Variants of a minibinder against a universal stress protein

The target was a universal stress protein from Pseudomonadota: MNHPVKEILVPVDGSDNANRAVKFAAGMAAALGVPMRLFYVFPAASVEVIGMAGMSRDDIDHAAQAAAQRAFDKTREALGDDAPKDIEEETSIGDPAEEIVRYAEDDPGVMVIMGRRGLSRMKSLVLGSVSDKVSRHAKSPVTIIT

The starting binder was: MRIIEQLEDVRIEIDITQLGRDHYDVRARVTSPKDTVDMRFVGGQEAALTVALAARVFARLFVAAQ

Predicted starting complex, target first:
Amino acid sequence: MNHPVKEILVPVDGSDNANRAVKFAAGMAAALGVPMRLFYVFPAASVEVIGMAGMSRDDIDHAAQAAAQRAFDKTREALGDDAPKDIEEETSIGDPAEEIVRYAEDDPGVMVIMGRRGLSRMKSLVLGSVSDKVSRHAKSPVTIIT
Amino acid sequence: MRIIEQLEDVRIEIDITQLGRDHYDVRARVTSPKDTVDMRFVGGQEAALTVALAARVFARLFVAAQ
């Protein structure tokens, strides 16, 4: 079967919304016969706080790796026995929306599947800022699970 | 152009807007009683095919989850 999708990219942050999206992403990856990659972005704002505390670059990298591992662990726990064998993990540092768009921009065969950030106090605000920016700017397929 | 399909309690809506020669903004929404998926892909001829394929996969997943 020839289809243009080569990979499913799933941004994760350990939240229930992200975990729900990853379950549907696993189903899509299986249906299309493509690998799934979990993507964690350590926020640039967190880097600024750590830097203001006088911590080294090594401390920042360690914090980012630790936060990523926690998010990946929660994601794998949510998938349980349904987890695909070929789950890959990727970590970046920066603005979540910009990093996700940049990753997908380099490979148009990447389908992004992500959860909506949690509901605001006004339910009419359906998308979180990250998912809204990714949907508006990505040059690859973007799917928002609600 | 709008395409509407129904699979049991799951509705598929696909909207295709031509932006130029071989340049389309394709959007889809797949809705079940429990779940909603919104998809978008801006691209050439592959955009409609990709979104339609993915939408139908999600519809089957939603049916199986009910």
């Amino acid at each position: 079967m020839n289809h243009p999708v080569k990979e499913i990219l799933v941004p994760v942050d350990g939240s229930d919304n992200a975990n729900r999206a990853v379950k549907f992403a696993a189903g899509m990856a299986a249906a299309l016969g493509v690998p799934m990659r979990l993507f964690y972005v350590f926020p640039a704002a967190s880097v600024e706080v750590i830097g203001m505390a006088g911590m080294s670059r090594d401390d920042i990298d360690h914090a980012a790796q630790a936060a990523a591992q926690r998010a990946f662990d929660k994601t794998r726990e949510a998938l349980g026995d349904d987890a695909p064998k070929d789950i890959e993990e990727e970590t970046s540092i920066g603005d979540p929306a910009e990093e996700i768009v940049r990753y997908a921009e380099d490979d148009p065969g990447v389908m992004v599947i992500m959860g909506r950030r949690g509901l605001s106090r006004m339910k009419s605000l359906v998308l979180g800022s990250v998912s809204d920016k990714v949907s508006r700017h990505a040059k690859s397929p973007v799917t928002i699970i609600t | 152009m709008r395409i509407i399909e129904q699979l049991e309690d799951v509705r598929i809506e696909i909207d295709i807007t031509q932006l130029g020669r071989d340049h389309y903004d394709v959007r889809a929404r797949v809705t079940s009683p429990k779940d909603t998926v919104d998809m978008r892909f801006v691209g050439g001829q592959e955009a409609a095919l990709t979104v339609a394929l993915a939408a139908r996969v999600f519809a089957r997943l939603f049916v199986a989850a009910q």

All structures were computed, and every effect on binding was inferred from those models rather than measured.

The first mutant combined Arg40Val and Phe41Leu in the binder's fourth strand. Arg40 had hydrogen-bonded to the backbone of target Ser135, Arg136 and Val142, while Phe41 lay against target Ser140 and Pro141. The prediction was a much worse binder. No reliable complex emerged, and neither mutation could be blamed separately. The starting binder remained the parent sequence, the best design so far and the basis of the next mutant.

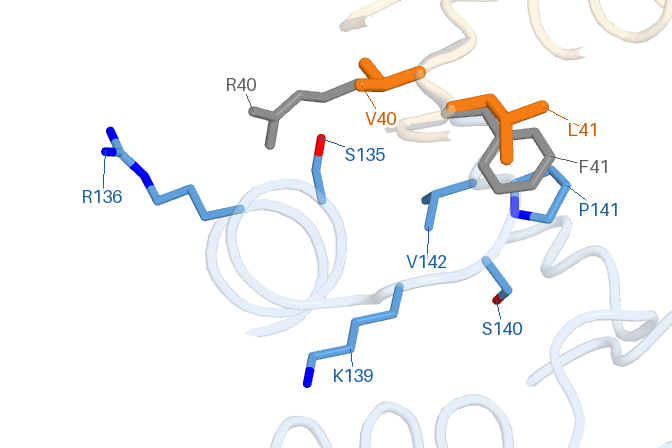
Arg40Val and Phe41Leu overlaid on the parent pose near target Ser135, Arg136, Ser140 and Pro141, with old side chains gray, new ones orange and target residues blue. Only one of the repeated predictions is pictured each time, with dashes for its possible hydrogen bonds; some don't hold up in repeat predictions, and the text doesn't count them.

Arg40Val was next paired with Val57Leu in the binder's helix, where Val57 had touched target Met28 and Ala31. Together they were expected to lower affinity sharply. The binder could not be placed with confidence. Suspicion fell on the recurring Arg40Val, since a valine side chain cannot donate hydrogen bonds, but it was never tested alone.

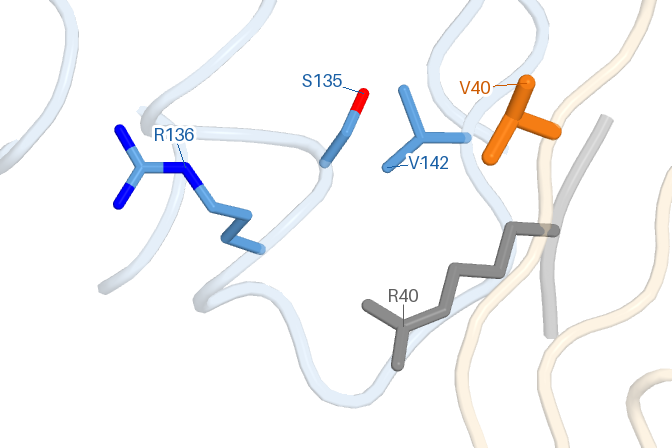
Arg40Val beside target Ser135, Arg136 and Val142.

Phe41Trp enlarged the ring beside target Ser140 and Pro141, and the accompanying Thr50Lys replaced a helix residue that had rested on target Pro4 and Pro141. Predicted binding was far worse than that of the parent sequence. The model gave no dependable arrangement, perhaps because extra bulk or charge fitted poorly near these prolines.

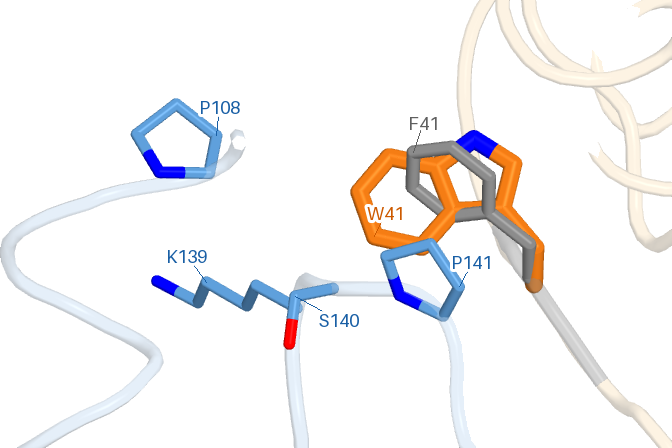
Phe41Trp overlaid on the parent pose, with target Pro108, Lys139, Ser140 and Pro141.

Arg40Lys kept the positive charge on the residue that had bonded to the backbone of target Ser135, Arg136 and Val142. This was probably a worse binder, according to the model. Lys40 made none of those bonds and only grazed Val142. Arginine's longer reach and broader hydrogen-bonding group may have helped seat the strand in this particular sequence.

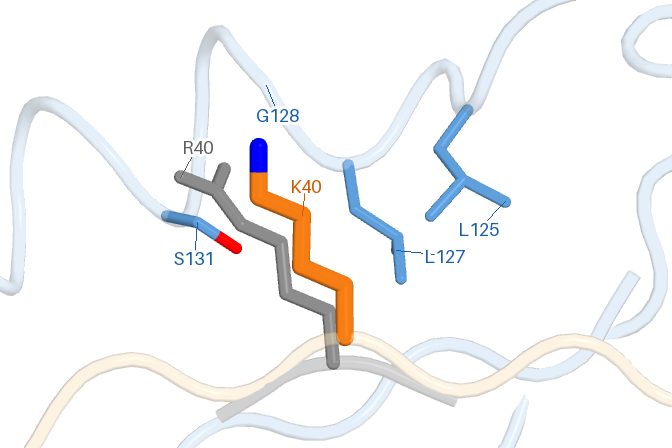
Arg40Lys, with the old binder overlaid on the new pose, near target Leu125, Leu127, Gly128 and Ser131.

Glu46Arg reversed the charge of a binder helix residue that had only brushed target Pro4. The mutation was expected to lower affinity. Arg46 settled against target Pro4 and Pro108, but binder Ala54 lost contact with target Met28, suggesting that a gain at the rim came at the expense of central packing.

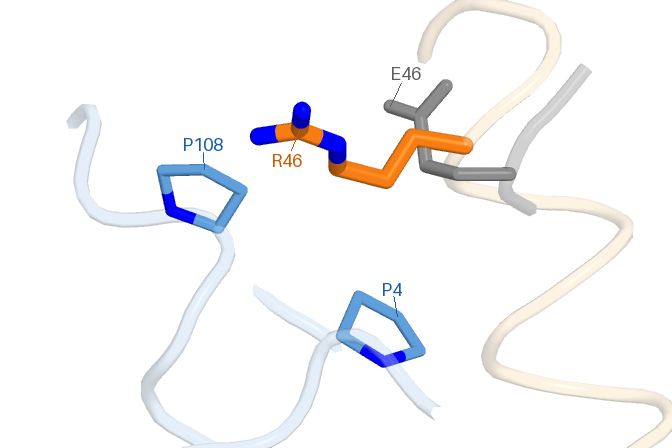
Glu46Arg with target Pro4 and Pro108.

Asp38Glu lengthened a binder strand residue whose backbone had paired with target Ile144. Computed binding was on par with that of the parent sequence. Glu38 kept the pairing and added a salt bridge to target Arg116. Such bridges often yield little when water competes for the charges, which may explain the lack of benefit.

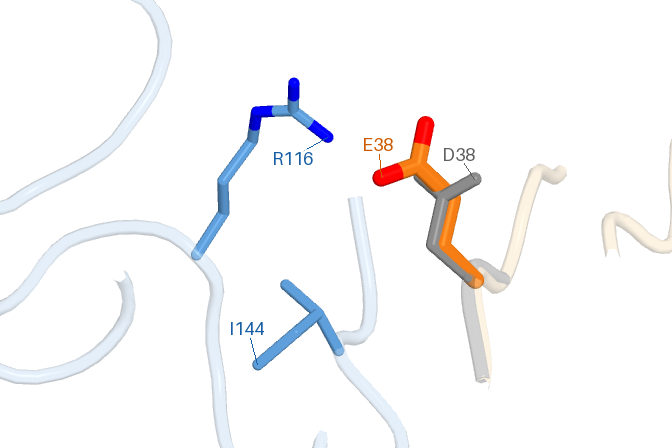
Asp38Glu with target Arg116 and Ile144.

Phe58Ile removed an aromatic ring from the binder's helix that had contacted target Met28, Thr143 and Ile145. The model indicated a far worse binder and gave no trustworthy pose. The shorter, branched isoleucine, with no other change around it, probably could not fill the space between the target's helix and strand.

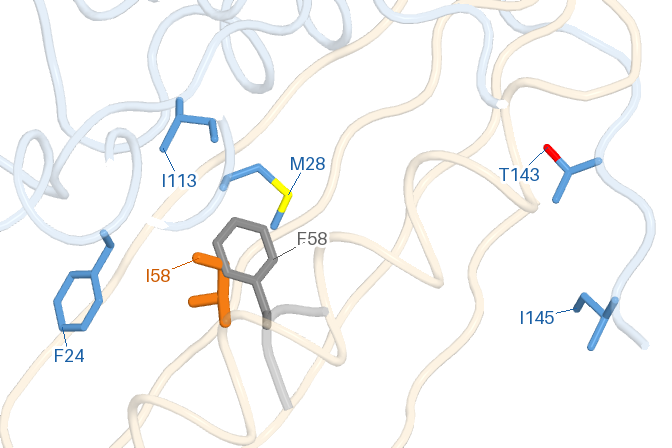
Phe58Ile among target Phe24, Met28, Ile113, Thr143 and Ile145.

Asp38Gln removed the charge from the binder residue paired with target Ile144. It was expected to leave affinity intact. Gln38 retained the backbone hydrogen bond, so the main chain appeared to matter more here than the charge.

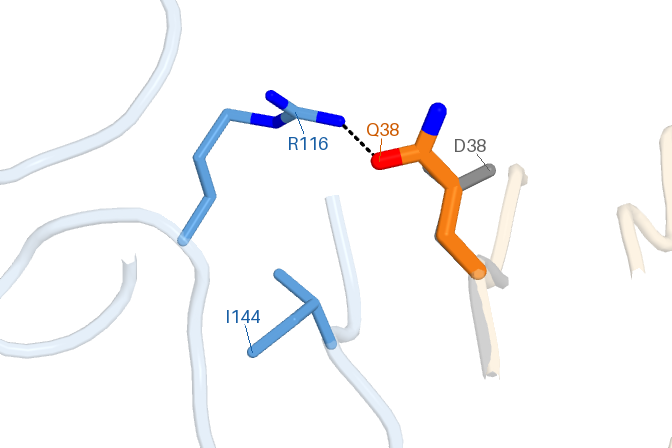
Asp38Gln with target Arg116 and Ile144.

Leu53Tyr put an aromatic ring at a binder helix position that had touched target His3 and Leu32. Modelled binding was about equal to that of the parent sequence. Tyr53 kept those neighbors and reached target Met1, while binder Ala54 came away from target Met28. The gain and loss may have cancelled.

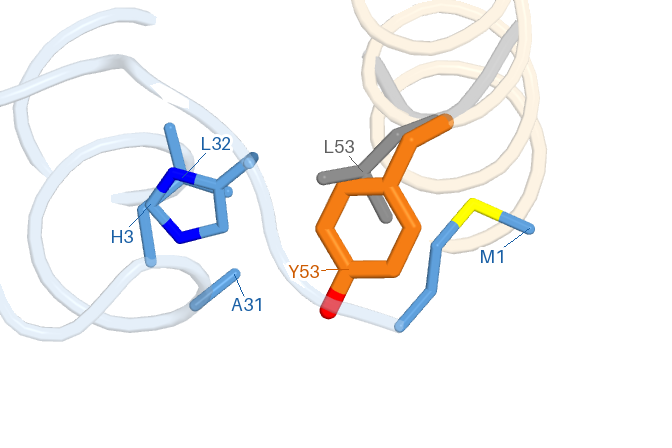
Leu53Tyr with target Met1, His3, Ala31 and Leu32.

Asp35Ala trimmed a binder loop residue that had formed a salt bridge with target Arg20 and leaned on target Phe24. The change was predicted to be neutral. Ala35 still met Phe24, but the bridge disappeared, as did the contacts of binder Ala54, Val57 and Phe58 with target Met28, Ala31 and Ile145, respectively. The bridge seemed dispensable, though the contacts did not explain why these losses cost so little.

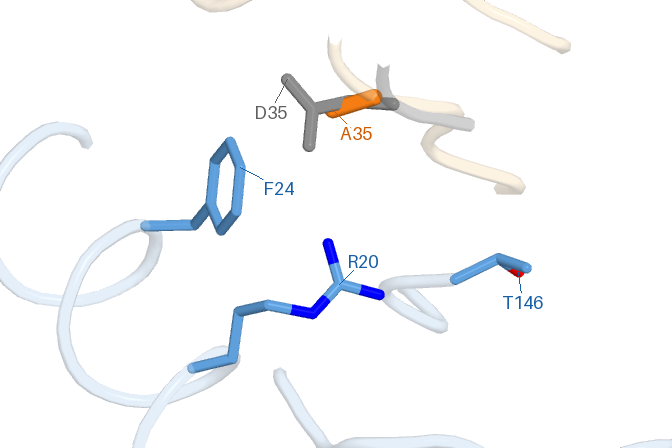
Asp35Ala with target Arg20, Phe24 and Thr146.

Asp38Pro placed proline where the binder's backbone had hydrogen-bonded to target Ile144. It was expected to reduce affinity greatly, and no credible complex was obtained. Proline lacks an amide hydrogen and distorts strands, so it probably broke the pairing that aspartate, glutamate and glutamine all supported.

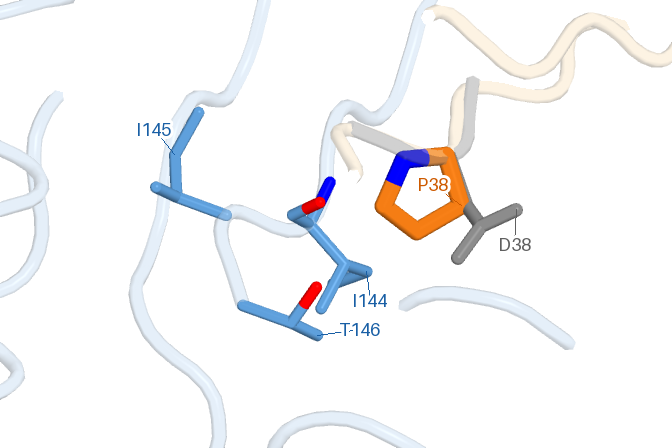
Asp38Pro overlaid on the parent pose beside target Ile144, Ile145 and Thr146.

Asp35Phe and Arg40Asn together altered the binder's loop contact with target Arg20 and Phe24 and its strand contact with target Ser135, Arg136 and Val142. Predicted binding fell far below that of the parent sequence, and the pose was too uncertain to read. The earlier tolerance of Ala35 cast suspicion on the short Asn40, although a bulky Phe35 could also have interfered.

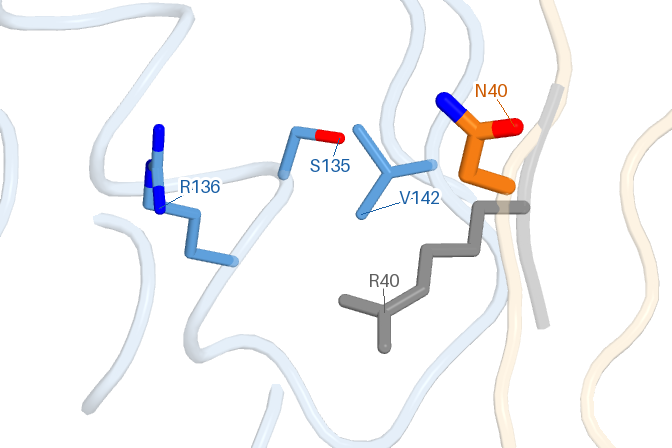
Arg40Asn overlaid on the parent pose near target Ser135, Arg136 and Val142.

Val57Ile, still made on the starting binder, added a methyl group to the helix residue facing target Met28 and Ala31. The prediction was a better binder, and this mutant became the parent sequence. Ile57 kept those contacts and reached target Leu32, although binder Phe58 lost touch with target Ile145. Fuller packing against the target's hydrophobic helix face was the likely benefit.

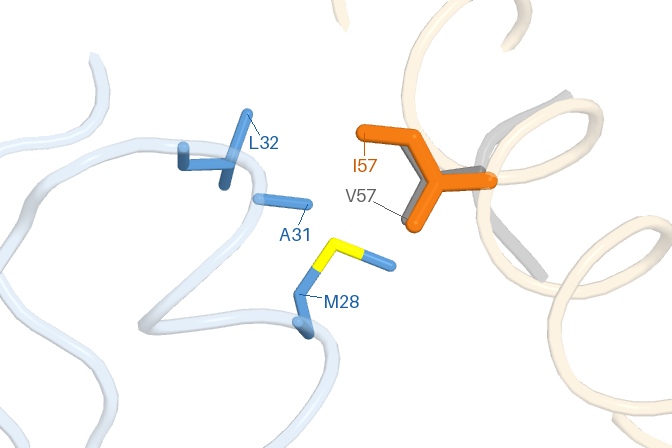
Val57Ile with target Met28, Ala31 and Leu32.

Phe41Asp exchanged the binder ring lying on target Ser140 and Pro141 for a small acid. It was expected to weaken binding. Asp41 touched only Pro141, while binder Leu53 picked up target Met1. A carboxylate was probably a poor substitute for an aromatic face against proline.

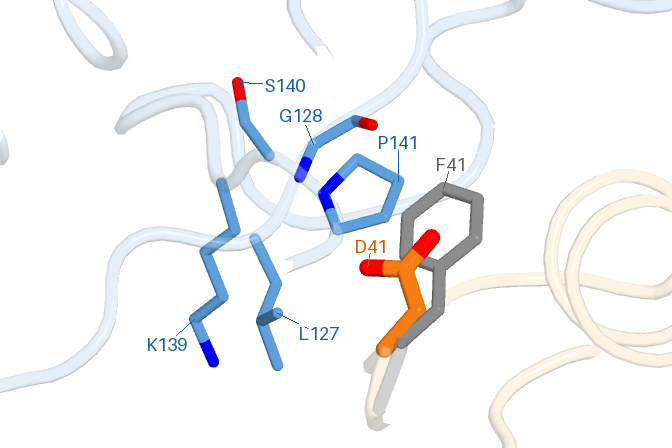
Phe41Asp, with the old binder overlaid on the new pose, near target Leu127, Gly128, Lys139, Ser140 and Pro141.

Arg40Lys returned alongside Leu49Asp. In this parent sequence, Arg40 had bonded to the backbone of target Ser135 and Val142, and Leu49 in the binder's helix had no persistent target contact. Computed binding was better than that of the parent sequence, and both mutations were carried forward. Lys40 preserved the bonds and Asp49 made no lasting contact, so the interface did not explain the gain. Since Arg40Lys alone had fared worse, its effect apparently depended on context, possibly on Asp49 or Ile57.

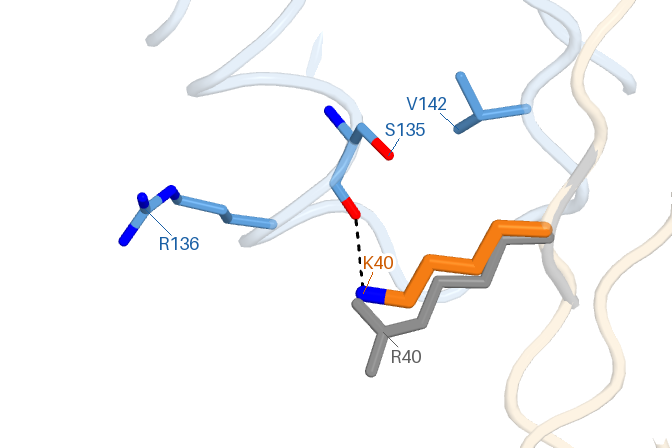
Arg40Lys with target Ser135, Arg136 and Val142.

Phe58Met and Phe62Lys together removed rings from the binder's helix, the first of which had lain on target Met28 and Thr143 and the second on target Phe24. The model pointed to a much worse binder and could not position it reliably. Loss of aromatic cover over this largely hydrophobic surface was a plausible cause, with each mutation's share unresolved.

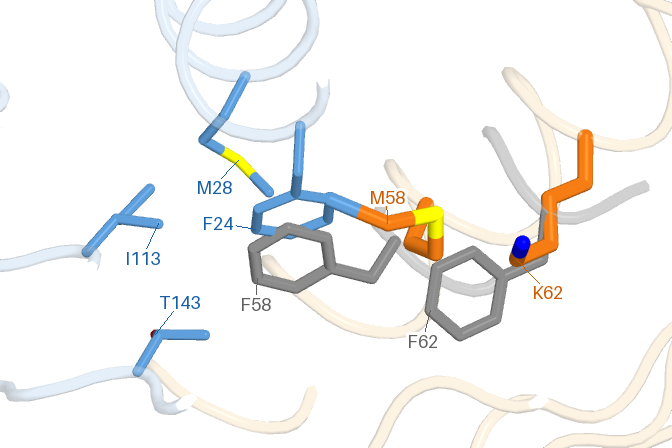
Phe58Met and Phe62Lys with target Phe24, Met28, Ile113 and Thr143.

Val37Ala shortened a binder strand residue that had pressed against target Thr143 and Ile145. It was expected to raise affinity and joined the parent sequence. Ala37 only skimmed target Thr143, Ile144 and Ile145, but binder Phe58 gained target Ile113 and regained Ile145. The smaller side chain probably gave the ring room to settle.

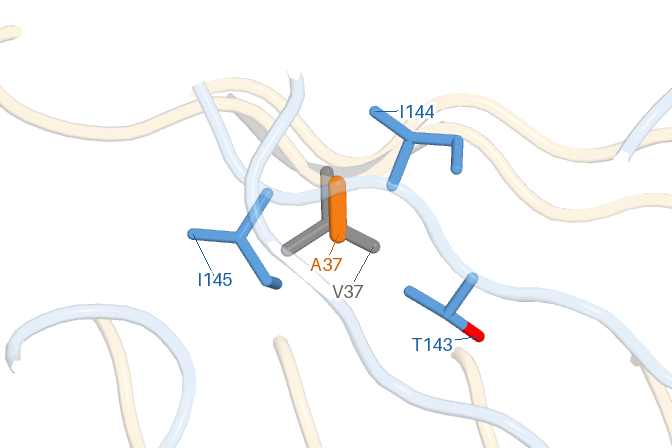
Val37Ala with target Thr143, Ile144 and Ile145.

Ala54Ile and Phe58Gly redistributed bulk along the binder's helix. Ala54 had touched target Met28, while Phe58 had spanned target Met28, Ile113, Thr143 and Ile145. Predicted binding was on par with that of the parent sequence, which was retained. Ile54 contacted target Met28 and Met111, and Gly58 scarcely reached target Phe24 and Met28. Binder Leu61 gained Met28, while binder Asp35 and Ala65 lost Phe24. The larger Ile54 may have compensated for the missing ring, though neither mutation was tested alone.

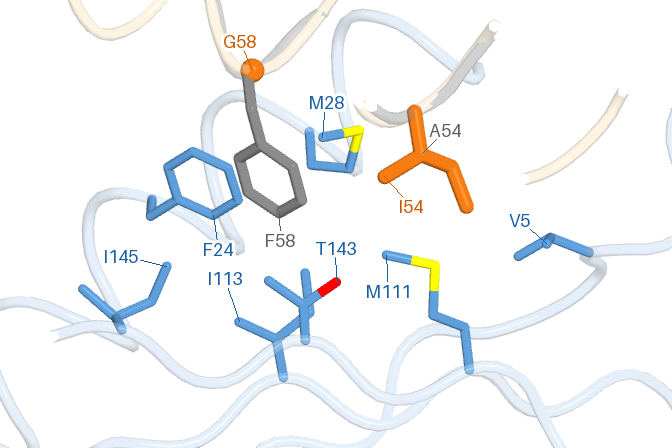
Ala54Ile and Phe58Gly with target Phe24, Met28, Met111, Ile113, Thr143 and Ile145.

The best design carried Val37Ala, Arg40Lys, Leu49Asp and Val57Ile. Its interface was modelled with confidence, and it was predicted to bind far better than the starting binder.

Its sequence was: MRIIEQLEDVRIEIDITQLGRDHYDVRARVTSPKDTADMKFVGGQEAADTVALAARIFARLFVAAQ

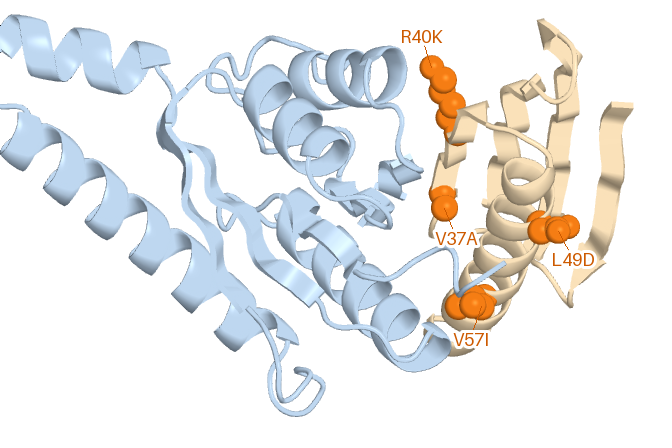
The final complex, with the target pale blue, the binder pale orange and side chains that differ from the start as orange spheres.

Overall, the predictions favored a binder strand paired along the target's strand, with the backbone of binder residues 36, 38 and 40 bonded to target Thr146, Ile144 and Val142. Position 38 accepted aspartate, glutamate or glutamine, but not proline. Position 40 suited a long, basic side chain reaching the backbone around target Ser135 and Arg136, with lysine working in only one of the backgrounds tried. Every mutant with valine or asparagine there fared badly, though each carried a second mutation. Phenylalanine was preferred at binder position 41, against target Pro141. Salt bridges to target Arg20 and Arg116 appeared in the best design, but removing the former or adding the latter had made little difference.

On the binder's helix, the predictions favored hydrophobic cover for target Phe24, Met28, Ala31 and Leu32, supplied chiefly by Leu53, Ile57, Phe58, Leu61 and Phe62, with a small residue at strand position 37 apparently leaving room for Phe58. They argued against arginine at binder position 46, and against shrinking Phe58 without adding hydrophobic bulk nearby.